A phenylalanine on one strand of the target, with a glutamine beside it in the adjoining loop, marked the centre of this site. Nearby lay a valine, a methionine and a proline-rich loop. The target was a CENP-V/GFA domain-containing protein from Pseudomonadota, possibly a single domain of it, and the binder was a 65-residue helical minibinder. Every structure and every effect on binding described here was computed, and none was measured.

Target: MPYSGSCACGAVTATIAGEPVAVRQCWCRQCQRMAAGSPTTNAMFATDDLELSGTLTTASYVAASGNTLTQSFCGACGTPVMGQSSARPQFRTLRLGFLDDAKDLTPTVAIWTDDAPSWAYIDPALETFPRQPPAPTNPSPIGRGSEPAKSAEG

Starting binder: GVTEEELAAADKMTAKELMAIADKNLKSMSREQKKEYLRILIYFPDVDSEQMALFLRAFLRRLAQ

Modelled complex:
Amino acid sequence: MPYSGSCACGAVTATIAGEPVAVRQCWCRQCQRMAAGSPTTNAMFATDDLELSGTLTTASYVAASGNTLTQSFCGACGTPVMGQSSARPQFRTLRLGFLDDAKDLTPTVAIWTDDAPSWAYIDPALETFPRQPPAPTNPSPIGRGSEPAKSAEG
Amino acid sequence: GVTEEELAAADKMTAKELMAIADKNLKSMSREQKKEYLRILIYFPDVDSEQMALFLRAFLRRLAQ
């Protein structure tokens, strides 16, 4: 079933043809600024599944990595809509509050929890990371932990 | 799909070149394959990292299977 999103005033809307590839919370300071002291909760979709209508206002900055991070929102009502990184143009990070009916989209991860204020409640069932999550493990196709280069075996 | 020529050349490719191959195949990836790809992209903020290239090569070889 496709998802839809709308800002508070209705000027920005979206349809999304696919399921999110990840749903997670971010407690970094920039996310807290966006979410008024709360984490953002984000559903990450393939860009090609997303159709937007209306005019987004954007704000961008260059991160320490050199990547441009862009936040998009409705300029008329302020509703946060999505984020994106120049490192990952094939994915968009939609703010869960923009989605019209996303009650069944459940976060499984919280990142940057070291920035969470001392009063924050973080559900202990979530997988948490104090900052960025660690690199994924790339075991060989035969189930043994090995260097990625050994995947020449097939 | 990922071609035999691309796999043979993968050891000499940068992370950016390997991403271009993965991106050509994005629509045919399963949801689990997209999640794996996204986790690699999120972890490595420097898209030209040799470490990222190692993870992407392994990912592309699994994708070709």

In the starting model, the binder's second helix met target Gln90 and Asp48, its third lay across Val21, Met44, Arg88 and Phe91, and its fourth reached the loop around Pro136. Each mutant was built from the incumbent, the best design so far, and compared with it.

## Mutant 1: R57H

R57H replaced a fourth-helix arginine that had no steady contact with the target. With this substitution, the target was predicted to find the binder a looser partner. The mutant could not be placed with confidence, a result the contacts did not explain.

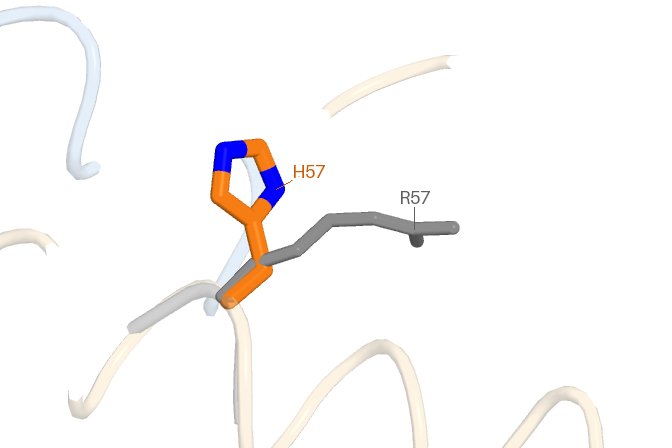
R57H laid onto the earlier pose, with no target residue near enough to draw; close-ups show old side chains gray, new ones orange and target residues blue. Here and below, any dashes link polar atoms that lie close in one sampled model; some don't hold up in repeat predictions, and the text doesn't count them.

## Mutant 2: I42M, Y43W, M52K

In the third helix, Ile42 had rested against target Met44 and Arg88, and Tyr43 against Pro134 and Ala135; fourth-helix Met52 had no lasting contact. I42M, Y43W and M52K versus the incumbent: stronger, by prediction, and all were carried forward.

The pose shifted. Met42 added target Arg24 to its partners, Trp43 lay on Ala135 and Pro136, and Lys52 stayed clear, while binder Phe44 and Leu54 gained Ala135 and Pro139. A flexible methionine and a broader ring plausibly covered more surface, though no substitution could be credited individually.

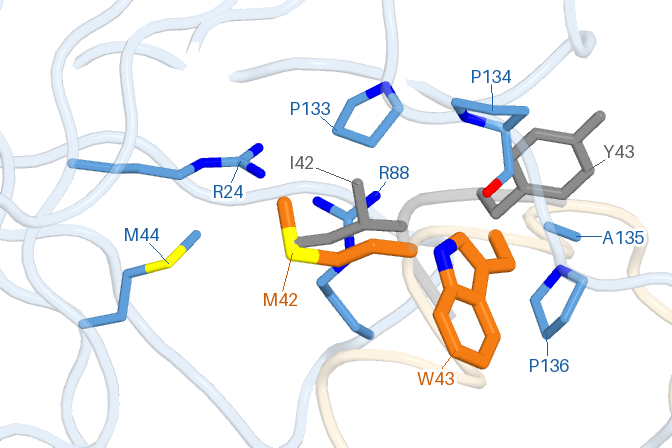
Y43W and I42M with target Arg24, Met44, Arg88 and Pro133 to Pro136.

## Mutant 3: K35I

Lys35, in the third helix, had only grazed target Val21. Introduced into the incumbent, K35I produced a large loss in predicted binding. No reliable pose emerged. So light a contact hardly explained this, although a β-branched residue may have suited the helix poorly.

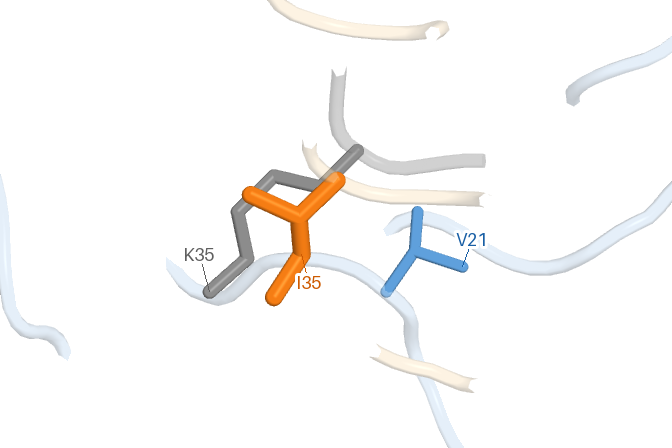
K35I beside target Val21.

## Mutant 4: L38I

The L38I variant altered a third-helix leucine that had sat against target Met44 and Phe91. It was computed to be much the weaker binder.

Ile38 kept both partners and added Val21, but the pose moved. Despite some gains elsewhere, binder Lys27 lost Asp48, Met42 lost target Met44, and Phe44 lost Ala135. Branching close to the backbone probably changed how the helix seated. A residue can gain contacts while the interface as a whole suffers.

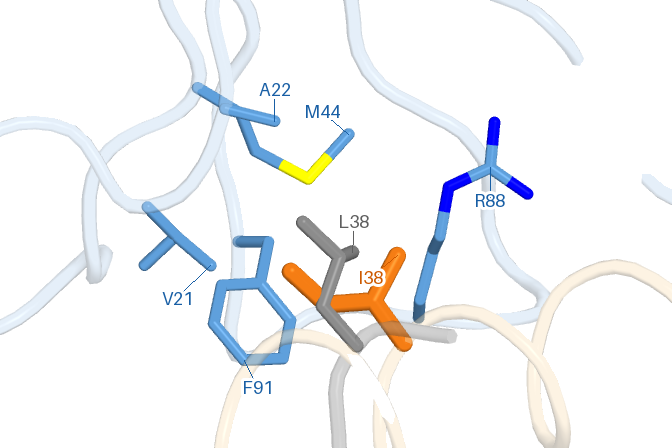
L38I with target Val21, Ala22, Met44, Arg88 and Phe91.

## Mutant 5: D23N, K27E, L41Q

In the second helix, Asp23 had hydrogen-bonded to target Gln90 and Lys27 had touched Asp48; third-helix Leu41 had leaned on Arg88 and Phe91. The complex bearing D23N, K27E and L41Q was predicted to be far looser than the incumbent's.

Its arrangement was uncertain. Glu27 could have repelled Asp48, and Gln41 would have set a polar group against an aromatic ring, but the effects were not separable.

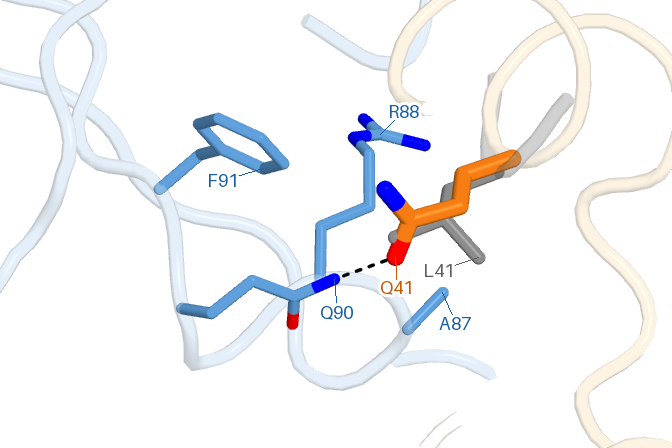
L41Q with target Ala87, Arg88, Gln90 and Phe91.

## Mutant 6: L38I, M42D, F44R, P45L

Leu38 and Met42 had covered the patch around target Met44. In the following binder loop, Phe44 had touched Ala135, while Pro45 met Ser65 and made a backbone hydrogen bond to Asn67. With L38I, M42D, F44R and P45L engineered in, the target was expected to find a far looser partner.

No trustworthy pose was found. L38I had already been costly alone, and replacing nonpolar contacts with charges may have compounded it.

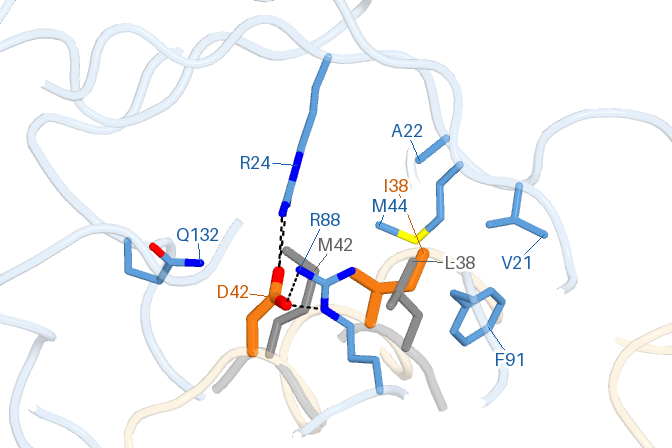
M42D and L38I with target Val21, Ala22, Arg24, Met44, Arg88, Phe91 and Gln132.

## Mutant 7: L26K, L38Q, L54S, F55Y

Leu26 had touched target Gln90, and Leu38 had touched Met44 and Phe91; Leu54 and Phe55 had lined the loop from Pro136 to Pro139. L26K, L38Q, L54S and F55Y versus the incumbent: much weaker in the prediction.

The binder had no dependable placement. Every substitution added polarity, which probably weakened several contacts together.

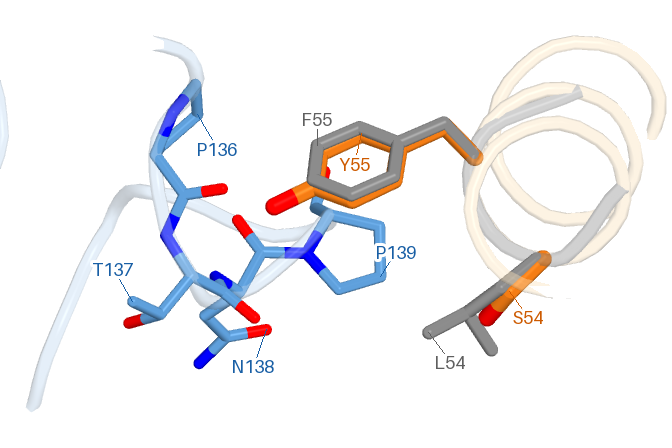
F55Y and L54S laid onto the earlier pose, with target Pro136, Thr137, Asn138 and Pro139.

## Mutant 8: R31G, L38K, F44S

Third-helix Arg31 had lain along target Glu19 and hydrogen-bonded to the Pro20 backbone; Leu38 had faced Met44 and Phe91, and Phe44 had faced Ala135. Introducing R31G, L38K and F44S produced a large computed loss in binding.

The pose was unresolved. Glycine offered no side-chain donor, and lysine would have brought charge into a hydrophobic patch, so several causes were plausible.

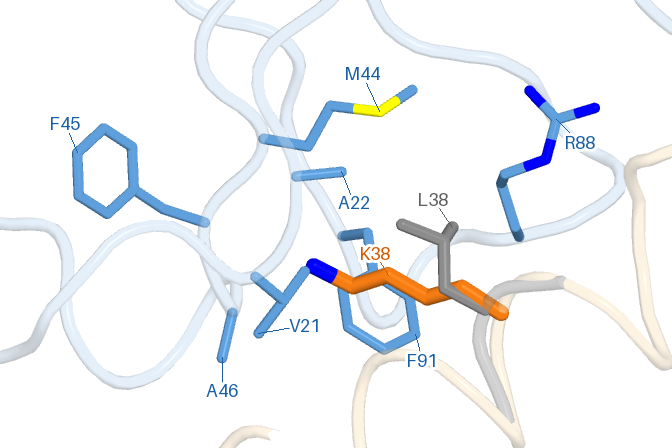
L38K laid onto the earlier pose, with target Val21, Ala22, Met44, Phe45, Ala46, Arg88 and Phe91.

## Mutant 9: M42A

The M42A variant shortened the side chain that had spanned target Arg24, Met44 and Arg88. It was predicted to be by far the weaker binder, and it could not be positioned reliably. This lone substitution suggested that position 42 needed enough nonpolar bulk to reach the target's methionine and the aliphatic stems of its arginines.

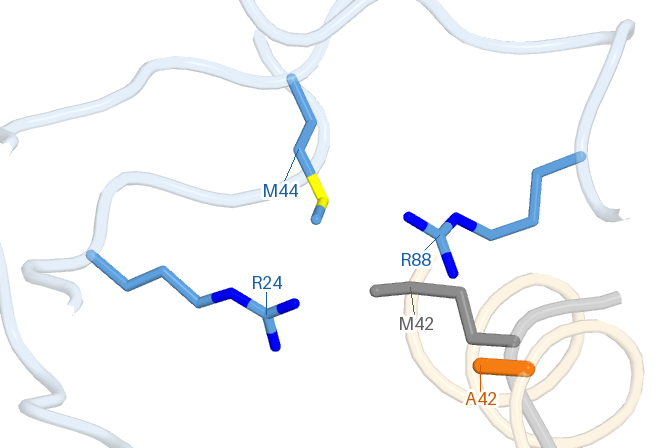
M42A with target Arg24, Met44 and Arg88.

## Mutant 10: R31Q, F55P, A58S

Arg31 had engaged target Glu19 and Pro20, Phe55 had covered Pro136, Asn138 and Pro139, and Ala58 had touched Pro139. The complex bearing R31Q, F55P and A58S was modelled as looser than the incumbent's.

Gln31 hydrogen-bonded to the backbone of both Glu19 and Pro20, but Pro55 and Ser58 held no steady contact. Lost coverage of the loop, perhaps with proline distorting the fourth helix, was a likely cause.

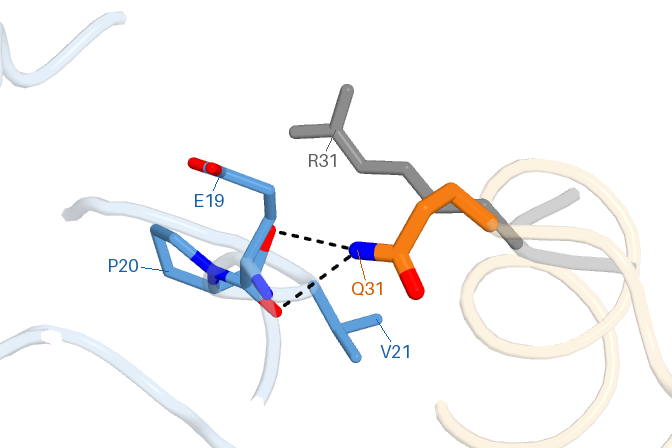
R31Q with target Glu19, Pro20 and Val21.

## Mutant 11: D23L

D23L removed the aspartate that had hydrogen-bonded to target Gln90. The target was predicted to find this mutant a far looser partner. No convincing pose remained, probably because leucine, though similar in size, could not accept a hydrogen bond from the glutamine's amide.

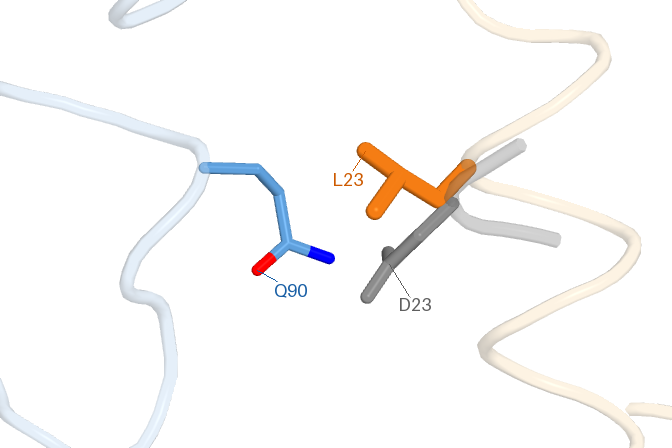
D23L beside target Gln90.

## Mutant 12: A58E

Ala58 had touched target Pro139 from the fourth helix. A58E versus the incumbent: stronger, as computed, and it was carried forward.

Glu58 kept that contact, and binder Tyr37 now also pressed against Gln90. With no new hydrogen bond or salt bridge from the glutamate, the contacts left the gain largely unexplained.

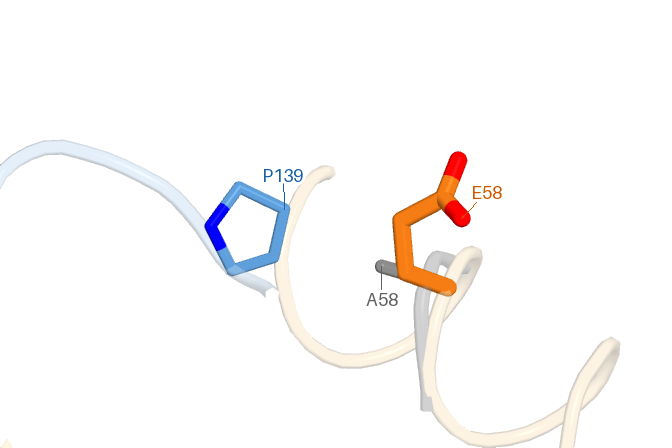
A58E beside target Pro139.

## Mutant 13: K35Y, M42A, W43Y, E58A

Lys35 had touched target Val21; Met42, Met44 and Arg88; Trp43, Ala135, Pro136 and Pro148; and Glu58, Pro139. Introduced together, K35Y, M42A, W43Y and E58A produced a large drop in predicted binding.

The pose shifted. Tyr35 added Ala22 and Ala58 retained Pro139, but Ala42 kept only Arg88, and Tyr43 moved to Pro134 and Ala135. Binder Glu36 and Arg39 reached the proline-rich loop, while Leu41 lost Phe91 and Phe55 lost Pro136. M42A, already damaging alone, was a likely contributor.

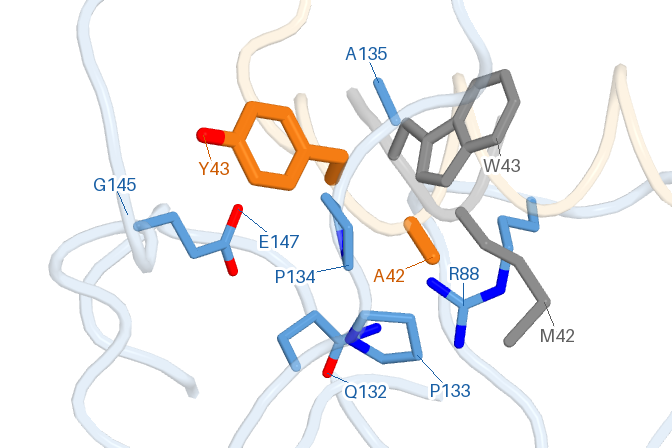
W43Y and M42A with target Arg88, Gln132 to Ala135, Gly145 and Glu147.

## Mutant 14: D23A, E36A, L38H

This variant combined D23A, E36A and L38H. Asp23 had bonded to target Gln90, Glu36 had no steady partner, and Leu38 had met Met44 and Phe91. It was expected to be much the weaker binder.

Its placement was doubtful. Losing the Gln90 hydrogen bond echoed D23L, and a polar ring at position 38 may also have fitted badly.

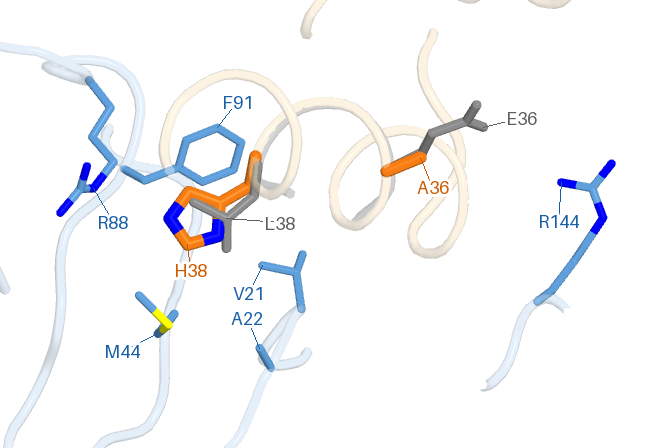
L38H and E36A laid onto the earlier pose, with target Val21, Ala22, Met44, Arg88, Phe91 and Arg144.

## Mutant 15: R31K, L38V, P45K, F55M

Arg31 had bonded to target Pro20 and Pro45 to Asn67, while Leu38 had adjoined Met44 and Phe91, and Phe55 the Pro136 loop. The complex bearing R31K, L38V, P45K and F55M was computed to be far looser.

No pose could be trusted. Valine shares isoleucine's β-branch and may have caused similar trouble, but it was not tested alone.

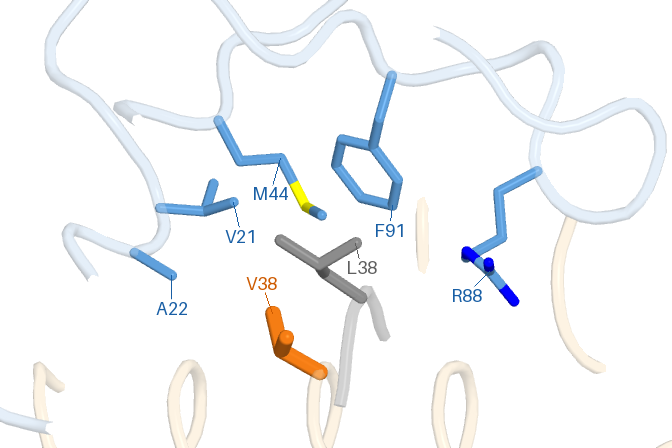
L38V with target Val21, Ala22, Met44, Arg88 and Phe91.

## Mutant 16: Q51R

Fourth-helix Gln51 had just brushed target Pro136 and Thr137. With Q51R, the target was predicted to find an essentially unchanged partner, and the incumbent stayed.

Arg51 hydrogen-bonded to the backbone of both residues and binder Arg61 reached Ile142, while Trp43 lost Pro148. Exposed hydrogen bonds compete with water, which may explain why they brought no net gain.

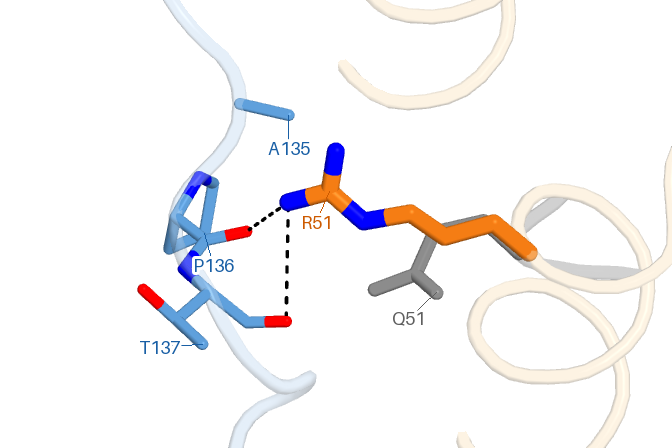
Q51R with target Ala135, Pro136 and Thr137.

## Mutant 17: L41R, F44W, E58Y, R62L

Leu41 had rested on target Arg88 and Phe91, Phe44 on Ala135, and Glu58 on Pro139; Arg62 had skimmed Ser140. L41R, F44W, E58Y and R62L versus the incumbent: far weaker, by prediction.

The model settled on no clear pose. Placing Arg41 beside the target's positive Arg88 was one possible cause among several.

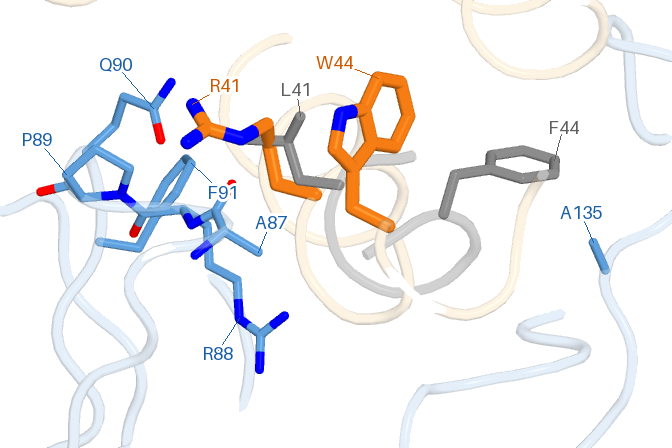
L41R and F44W laid onto the earlier pose, with target Ala87 to Phe91 and Ala135.

## Mutant 18: K12S, L38A, Q51R, E58K

First-helix Lys12 had no steady contact, Leu38 had touched target Met44 and Phe91, Gln51 had grazed Pro136 and Thr137, and Glu58 had met Pro139. Introducing K12S, L38A, Q51R and E58K produced a gain in predicted binding, and all were kept.

Ala38 touched Val21 and Phe91, Arg51 again bonded to the loop backbone, and Ser12 and Lys58 held no contact. Binder Leu41 regained a backbone hydrogen bond to Arg88 and Pro45 reached Glu153, while Trp43 lost Pro148. Small, unbranched alanine may have let the helix seat well, but its contribution was not isolated.

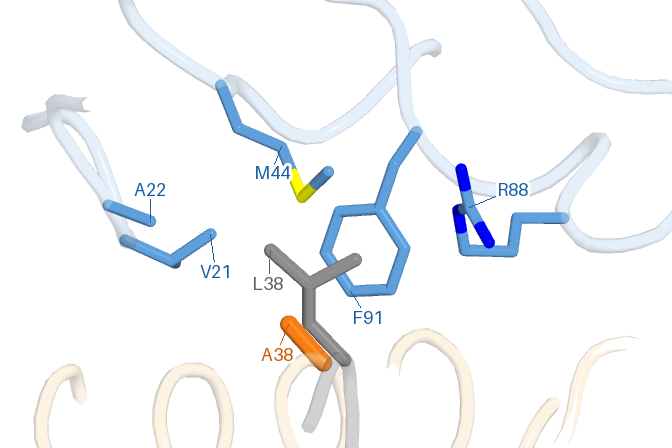
L38A with target Val21, Ala22, Met44, Arg88 and Phe91.

## What the target wanted

Mutant 18 was the overall best, with a confidently modelled interface and far stronger predicted binding than the start. It carried K12S, L38A, I42M, Y43W, Q51R, M52K and A58K.

Final binder: GVTEEELAAADSMTAKELMAIADKNLKSMSREQKKEYARILMWFPDVDSERKALFLRKFLRRLAQ

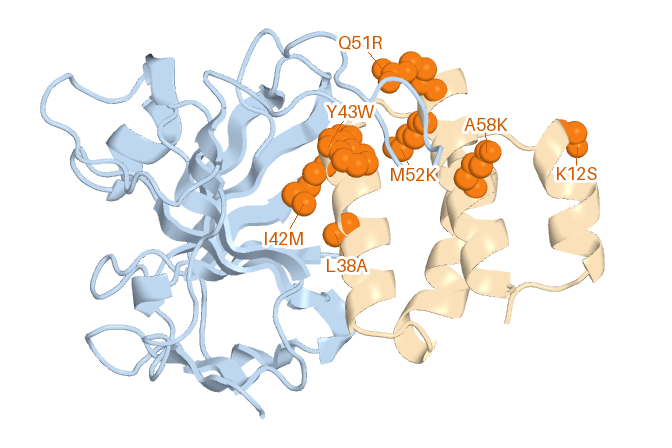
The final complex, target pale blue and binder pale orange, with side chains that differ from the start as orange spheres.

The predictions favored a hydrogen-bond acceptor at binder position 23 for target Gln90, and a long nonpolar side chain at 42 for Met44 and Arg88. Around Phe91, the best designs had Tyr37, Leu41 and either alanine or leucine at 38. Aromatic residues at 43, 44 and 55 covered Ala135 and Pro136, while Lys27, Arg31 and Pro45 held the edges at Asp48, Pro20 and Asn67, although none of these was varied alone. Position 58 accommodated either charge.

The clearest things to avoid were leucine at 23, alanine at 42, isoleucine at 35 or 38, and histidine at 57. Polar or charged residues at 38 and 41 also accompanied large predicted losses, though always alongside other substitutions.